# Mutating a nanobody against a colicin immunity protein

The target was a colicin immunity protein from Neisseriaceae, possibly a single domain of it.

Target sequence: MTRTELIRLGERILAAEDDEALLEDLMAQFDRHVPHPEGSSLFFYPAGWNARSGSLADYAPTAEEVVDACLAYRPVCL

Starting nanobody (VHH): QVQLVESGGGLVQPGGSLRLSCAASGFTLRKHVMAWFRQAPGKEREGVSWLAMIGGPATYVDSVKDRFTISRHNANNTVYLQMNMLKPEDTAIYYCAAVYIGGFTSDAEDWDYWGQGTQVTVSS

Computed backbone of the complex, before any changes:
């Protein structure tokens, strides 16, 4: 899946409303094509976030930013 | 109709266990942070546990850490609170609540949806 295709998929993930089956399918498709272990969750919260890390009101990444972060991730190859 | 419904409360002896359930209808939980809050008699409502429904880590207040476990069942649009080693101080009405993840704050007044509450009583 290309970078452009992943960005369009991310835009669909961010736009999905009230259709849990669609959202699950889109997130699973995204996660299969990126090395980042948090994957599509990064559309909604930053890496390492929990309720003690603070508010998410200012977390509004573009689909492009999330995709680039996911594709730049390199797991330790052992 | 948007609705959260709690169940599983009841009377239990100290040291006992209960599992609370919260089922959502009329909306998809996947883009929400779910939480359990509780209110003991004469006290303010307090947060107990939080879970982002899209795979984030569970968070707990220190008083319940290692005794309570929050979890989700996405297929049933449901979140659970497993309560072990219950103490009399855990006696309260327990509320399930949800907020859209993009609007998350720890302030309970800003949360979008609330259940009716389920009573948990820990007494000999």
């Amino acid at each position: 899946m290309t970078r452009t295709e992943l960005i369009r998929l991310g835009e669909r993930i961010l736009a999905a409303e009230d259709d849990e089956a669609l959202l699950e399918d889109l997130m699973a498709q995204f996660d299969r094509h990126v090395p980042h272990p948090e994957g599509s969750s990064l559309f909604f919260y930053p890496a390492g976030w929990n309720a003690r890390s603070g508010s998410l009101a200012d977390y509004a990444p573009t689909a492009e930013e999330v995709v680039d972060a996911c594709l730049a991730y390199r797991p330790v190859c052992l | 109709q948007v609705q959260l419904v709690e169940s599983g409360g009841g009377l239990v002896q100290p040291g006992g266990s209960l599992r609370l359930s919260c089922a959502a209808s009329g909306f998809t939980l996947r883009k929400h942070v779910m939480a359990w809050f509780r209110q003991a008699p004469g006290k303010e409502r307090e947060g107990v546990s939080w879970l982002a429904m899209i795979g984030g880590p569970a968070t707990y207040v220190d008083s319940v850490k290692d005794r309570f476990t929050i979890s989700r069942h996405n297929a049933n649009n449901t979140v659970y609170l497993q309560m072990n080693m219950l103490k009399p101080e855990d006696t309260a009405i327990y509320y399930c609540a949800a907020v859209y993840i993009g609007g998350f704050t720890s302030d309970a007044e800003d949360w979008d949806y609330w259940g009716q509450g389920t009573q948990v009583t820990v007494s000999s």

Residues are numbered sequentially along each chain, not by an antibody scheme. All structures were predicted, and each mutation's effect was inferred from the modelled interface rather than measured.

The starting nanobody used all three CDRs. In CDR1, Arg30 formed a salt bridge with target Glu24, and Lys31 hydrogen-bonded to the target backbone at Ile13, Leu14 and Ala16. In CDR2, Ile54 lay against target Met27, Phe44 and Tyr45, while Ala52 met target Trp49. In CDR3, Ile101 contacted target Phe44, Tyr45 and Leu56, and Phe104 rested on target Trp49, Ala51 and Leu56. Framework Asp62 paired with target Arg52. This design was the first lead, and each variant was made from, and compared with, the current lead.

## G55W/G56A/T105S

Computed binding fell sharply with G55W/G56A/T105S, and the variant could not be placed reliably on the target. In CDR2, Gly55 had grazed target Tyr45 and the Gly56 backbone had hydrogen-bonded to it; CDR3's Thr105 had only brushed target Ser55. Glycine permits backbone angles that other residues resist, so replacing both may have distorted CDR2.

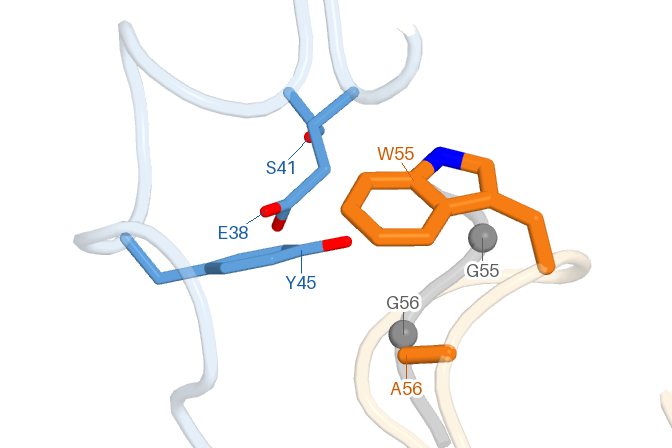
G55W/G56A laid onto the lead's pose near target Glu38, Ser41 and Tyr45, with old side chains gray, new ones orange and target residues blue. Each close-up shows one of several predicted models, with close polar atoms joined by dashes; a bond that most other predictions lack is treated as absent in the text.

## G55N/G56A/T59N/F104Y

G55N/G56A/T59N/F104Y lowered computed binding and left the pose uncertain. Besides both glycines, it altered Thr59, which had rested against target Arg52, and Phe104, whose backbone had hydrogen-bonded to target Ser55 and Leu56. No single mutation could be blamed.

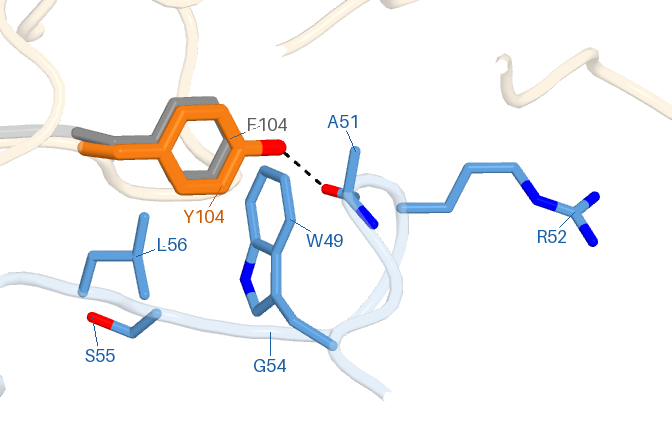
F104Y beside target Trp49, Ala51, Ser55 and Leu56.

## V33L/A52F/G55P/P57E

With V33L/A52F/G55P/P57E, computed binding dropped steeply, and no dependable pose emerged. Nanobody Val33, Ala52 and Pro57 had all been near target Trp49, so larger side chains may have crowded it. Moving a rigid proline within CDR2 could also have reshaped the loop.

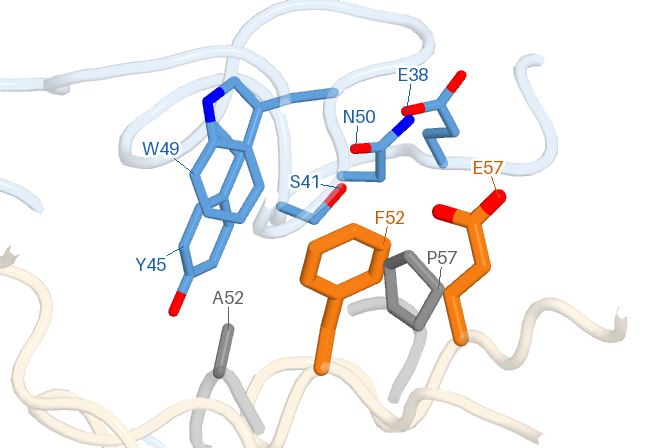
A52F/P57E near target Tyr45, Trp49 and Asn50.

## G102L

G102L alone sent computed binding far down. Gly102 in CDR3 had only skimmed target Leu56 and Ala57, so light contact did not mean freedom to mutate. Leucine's branched, hydrophobic side chain may have fitted poorly here, though the pose was too uncertain to show how.

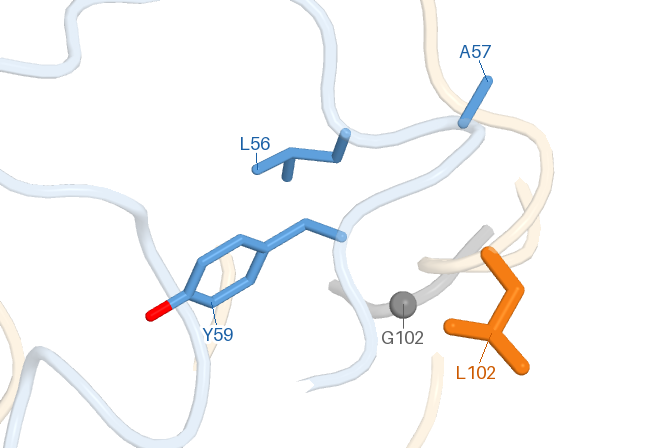
G102L beside target Leu56, Ala57 and Tyr59.

## T28I/V33I/G56H/F104M

A large fall in computed binding followed T28I/V33I/G56H/F104M, with no trustworthy placement. Nanobody Thr28, next to target Glu20, lost its hydroxyl, Val33 grew, and Gly56 was again replaced. Flexible methionine may also have covered target Trp49 and Leu56 less well than the flat Phe104 ring.

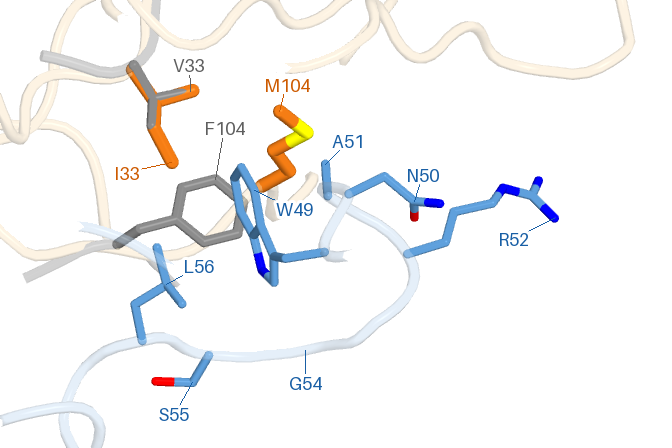
F104M/V33I laid onto the lead's pose near target Trp49, Ala51 and Leu56.

## R30Y/W50Y/A52F/T105Y

R30Y/W50Y/A52F/T105Y also took computed binding down heavily and left the complex unresolved. Tyrosine could not reproduce Arg30's salt bridge to target Glu24. Nanobody Trp50, against target Ala51, became smaller, while positions 52 and 105 gained rings that may not have fitted.

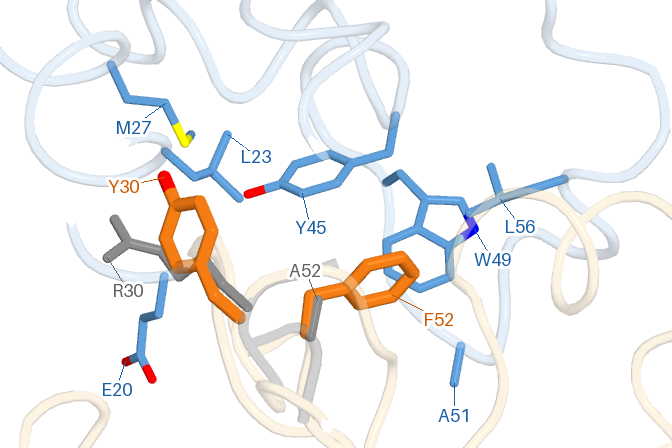
R30Y/A52F laid onto the lead's pose near target Glu20, Leu23, Tyr45 and Trp49.

## G56M/T59M/F104I/T105N

Computed binding was much lower for G56M/T59M/F104I/T105N, which had no reliable pose. The mutated residues had contacted the target stretch from Tyr45 to Leu56. Losing the flexibility of nanobody Gly56 and the ring of Phe104 were plausible causes, but neither was isolated.

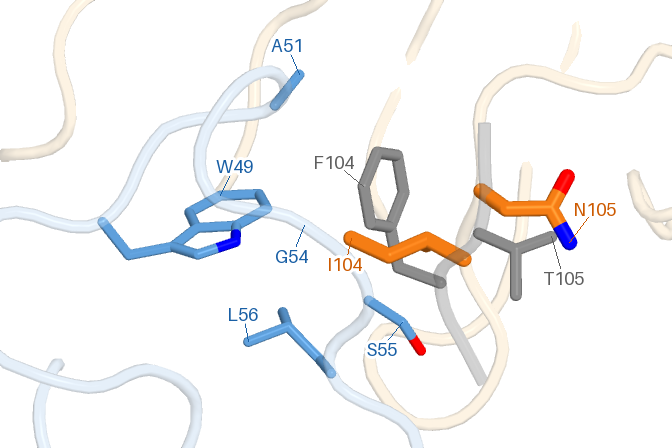
F104I/T105N laid onto the lead's pose near target Trp49, Ala51, Ser55 and Leu56.

## A52V/G102A/S106L

A52V/G102A/S106L raised computed binding and became the current lead. Nanobody Ala52 had touched only target Trp49, whereas valine reached Tyr45 too, suggesting room for a modest hydrophobic addition. Ala102 made no steady contact, and Leu106 grazed target Ala51, Arg52 and Gly54, which serine had not. The gain, attributable only to the set, came despite losing the Gly56 backbone hydrogen bond to target Tyr45.

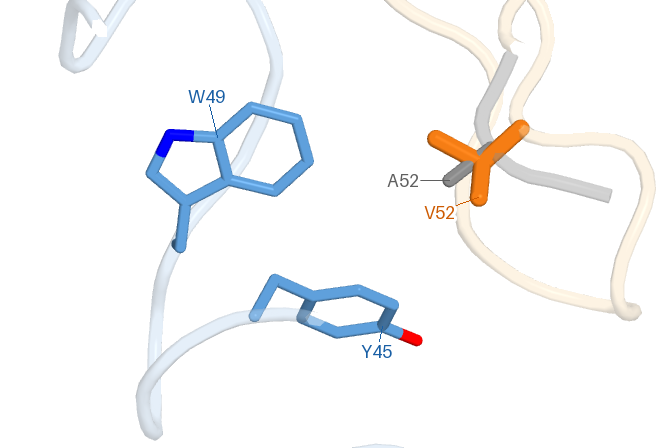
A52V against target Tyr45 and Trp49.

## R30Y/F104L/L106S

R30Y/F104L/L106S brought computed binding down, and the pose became doubtful. In the lead, Arg30 had paired with target Glu20, Phe104 had covered target Trp49 and Leu56, and Leu106 had lain nearby. Removing the charge, the ring and the leucine together probably weakened both ends of the modelled interface.

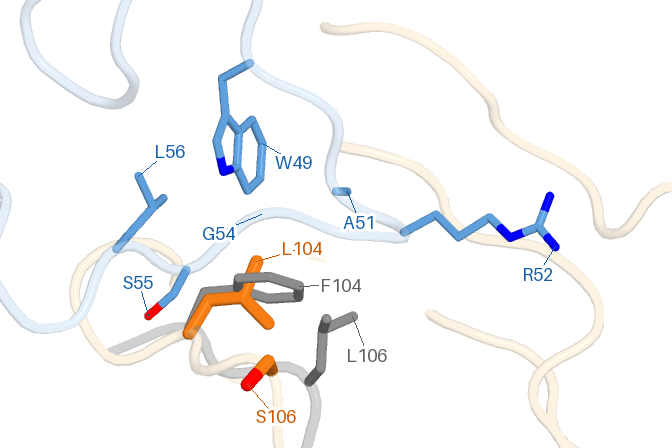
F104L/L106S near target Trp49, Ala51, Arg52 and Leu56.

## P57L/Y100F/F104D/T105P

Computed binding plunged with P57L/Y100F/F104D/T105P, leaving no credible pose. Nanobody Pro57 had contacted target Asn50, and Tyr100 had brushed target Glu17. Aspartate at 104 put a charge where a ring had met hydrophobic surface, a likely penalty, and the adjacent proline may have strained CDR3.

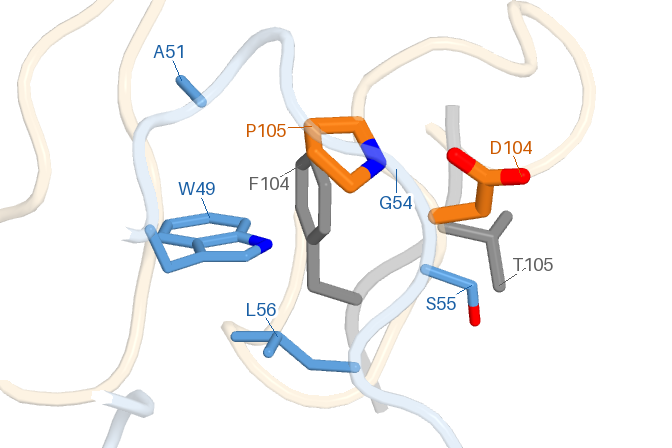
F104D/T105P near target Trp49, Ser55 and Leu56.

## L29S/G55D/Y100H/A102N

Computed binding went up with L29S/G55D/Y100H/A102N, the new current lead. Nanobody Asp55 lay against target Tyr45 and hydrogen-bonded to it, where glycine had made no steady contact. His100 turned tyrosine's glancing contact with target Glu17 into a hydrogen bond. Ser29 gave up a light touch on target Glu20, and Asn102 skimmed target Leu56 and Ala57.

The new polar contacts may explain the gain, although neither was tested alone. Elsewhere, Ile101 lost contact with target Tyr45, and Pro57 with target Asn50.

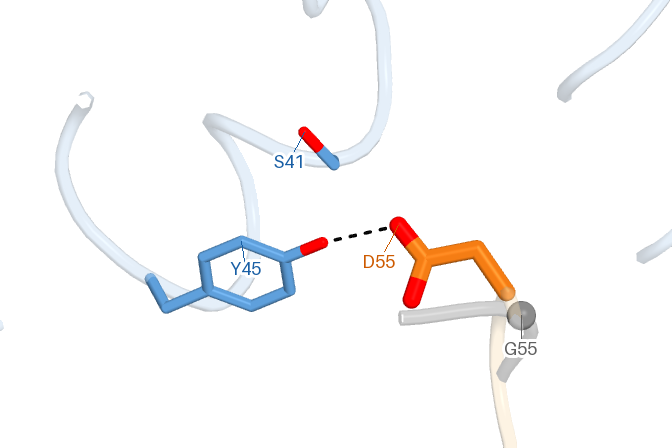
G55D beside target Ser41 and Tyr45.

## T28K/D55F/T59Y

T28K/D55F/T59Y cut computed binding severely. Nanobody Lys28 kept threonine's contact with target Asp18 but lost Glu20. Phe55 met target Glu24 and Met27 instead of hydrogen-bonding to Tyr45. Tyr59 left target Arg52, spread over Trp49, Asn50 and Ala51, and hydrogen-bonded to the Trp49 backbone. These new contacts apparently did not compensate, though the size of the drop was not obvious from them.

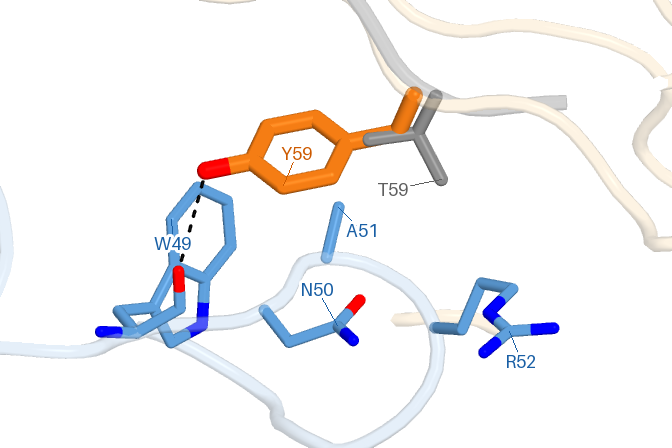
T59Y beside target Trp49, Asn50, Ala51 and Arg52.

## R30A/F104I/T105I

R30A/F104I/T105I pushed computed binding far below the current lead's, with no settled pose. Alanine could not maintain Arg30's salt bridges to target Glu20 and Glu24. In CDR3, neighboring branched isoleucines removed the ring and may have disturbed the backbone pairing with target Leu56.

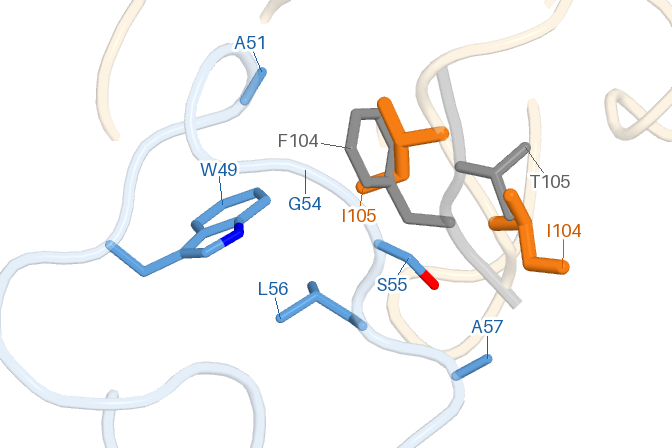
F104I/T105I laid onto the lead's pose near target Trp49, Ser55 and Leu56.

## D55H/P57L/L106M

Computed binding held about level with D55H/P57L/L106M, so the current lead stayed. Nanobody His55 traded the Tyr45 hydrogen bond for contact with target Met27 and Ser41. Leu57 settled against target Tyr45, Trp49 and Asn50, Met106 met target Arg52, and Ser29 gained a hydrogen bond to target Glu17. Gains and losses may have cancelled; Asp55 was evidently not indispensable.

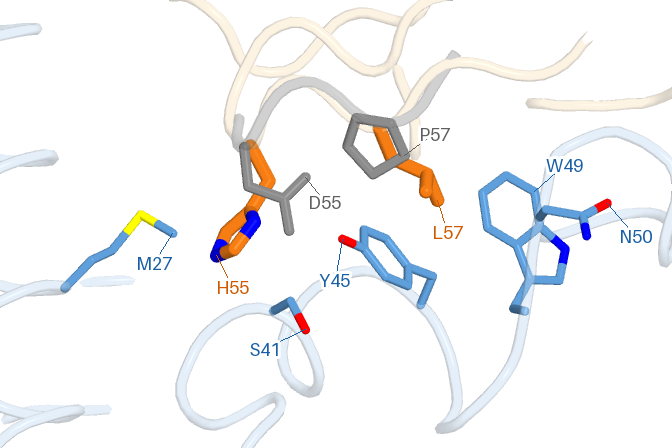
D55H/P57L near target Met27, Ser41, Tyr45, Trp49 and Asn50.

## I54V

I54V left computed binding essentially unchanged and was not carried forward. Valine kept isoleucine's contacts with target Met27 and Phe44, suggesting that either branched side chain suited this hydrophobic patch. A new salt bridge between nanobody Arg72 and target Glu20 brought no net gain.

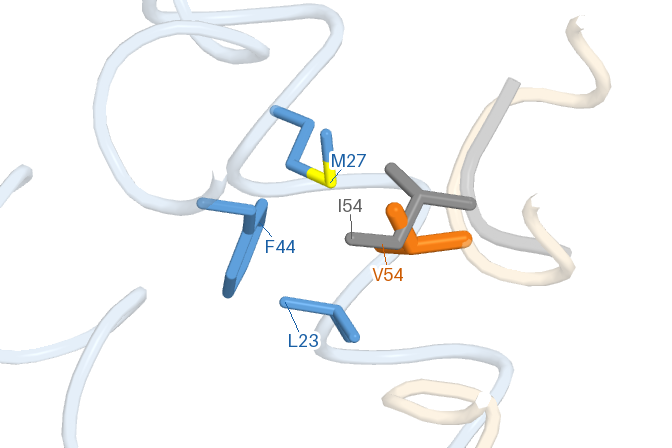
I54V beside target Leu23, Met27 and Phe44.

## R30K/D55N/T59I/F104N

For R30K/D55N/T59I/F104N, computed binding declined. Nanobody Lys30 hydrogen-bonded to target Glu20 through its backbone but lacked arginine's salt bridges, and Lys31 lost its hydrogen bonds to the target backbone. Asn55 reached target Tyr45 through its own backbone, and Ile59 met target Asn50 and Arg52. Asn104 made no steady contact at all. Both CDR1 and CDR3 thus appeared to lose their anchors.

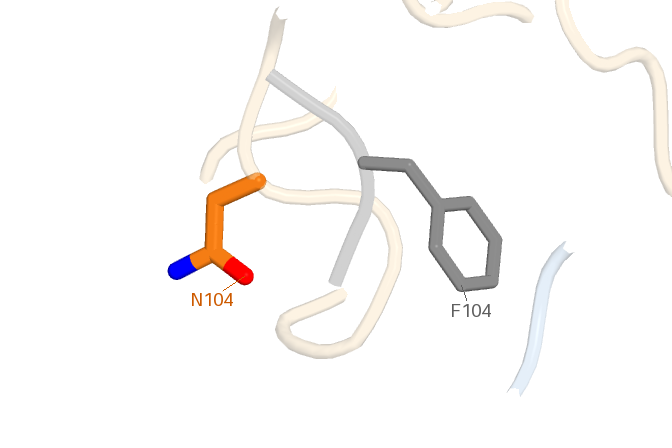
F104N, with the old binder laid onto the new pose and no target residue close enough to draw.

## F104Y

On its own, F104Y increased computed binding and became the current lead. Tyrosine kept the ring contacts with target Trp49, Ala51 and Leu56 and the backbone hydrogen bonds to Ser55 and Leu56. It added a hydrogen bond to the target's Ala51 backbone, probably through its hydroxyl, a likely source of the gain. The earlier loss with G55N/G56A/T59N/F104Y therefore probably reflected the accompanying mutations or the different background.

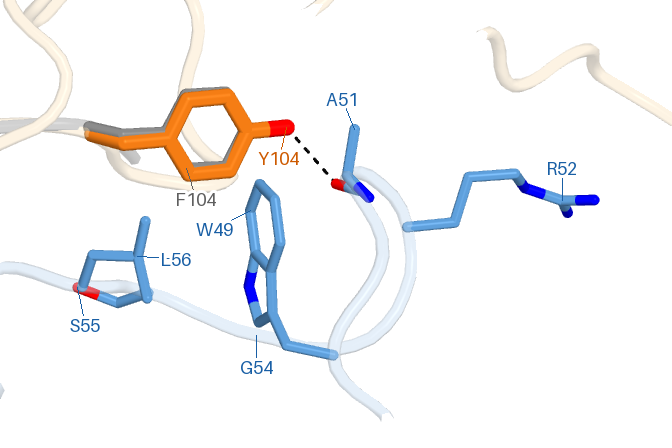
F104Y beside target Trp49, Ala51, Ser55 and Leu56.

## The resulting design

The best design overall carried L29S/A52V/G55D/Y100H/G102N/F104Y/S106L. Its computed binding was far above the start's, although the predicted interface was only moderately confident.

Final sequence: QVQLVESGGGLVQPGGSLRLSCAASGFTSRKHVMAWFRQAPGKEREGVSWLVMIDGPATYVDSVKDRFTISRHNANNTVYLQMNMLKPEDTAIYYCAAVHINGYTLDAEDWDYWGQGTQVTVSS

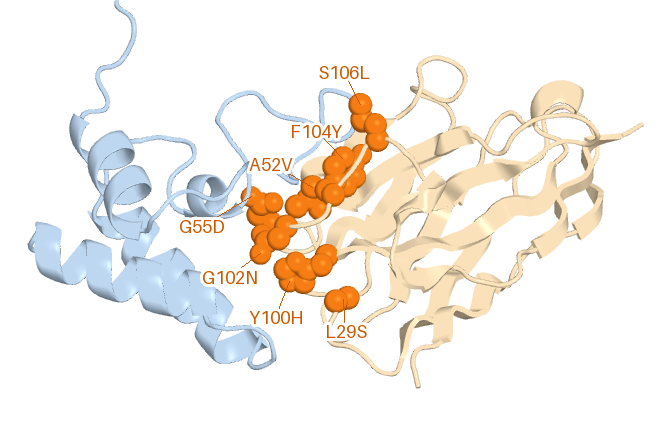
The whole final complex, with the target pale blue, the nanobody pale orange and side chains that differ from the start as orange spheres.

## What this target wants

The predictions favored an aromatic ring at nanobody position 104, preferably tyrosine, covering target Trp49, Ala51 and Leu56 while its backbone paired with Leu56. Compact hydrophobic residues suited the neighboring surface: valine at 52 against target Tyr45 and Trp49, isoleucine or valine at 54 against Met27 and Phe44, and isoleucine at 101 against Phe44 and Leu56.

Around that core, the favored designs supplied complementary polar groups. Nanobody Arg30 paired with target Glu20 and Glu24, Lys31 engaged the target backbone and Glu17, and Asp62 paired with target Arg52. His100 and Asp55 hydrogen-bonded to target Glu17 and Tyr45 respectively, though their separate contributions remained unknown.

The clearest thing to avoid was leucine at nanobody position 102, where alanine and asparagine were tolerated. Computed binding also fell in every variant with a nonaromatic residue at 104, phenylalanine at 52, or a replacement for Arg30, Gly56, Thr59 or Thr105. Those mutations always came with others, so they are cautions rather than individually established penalties.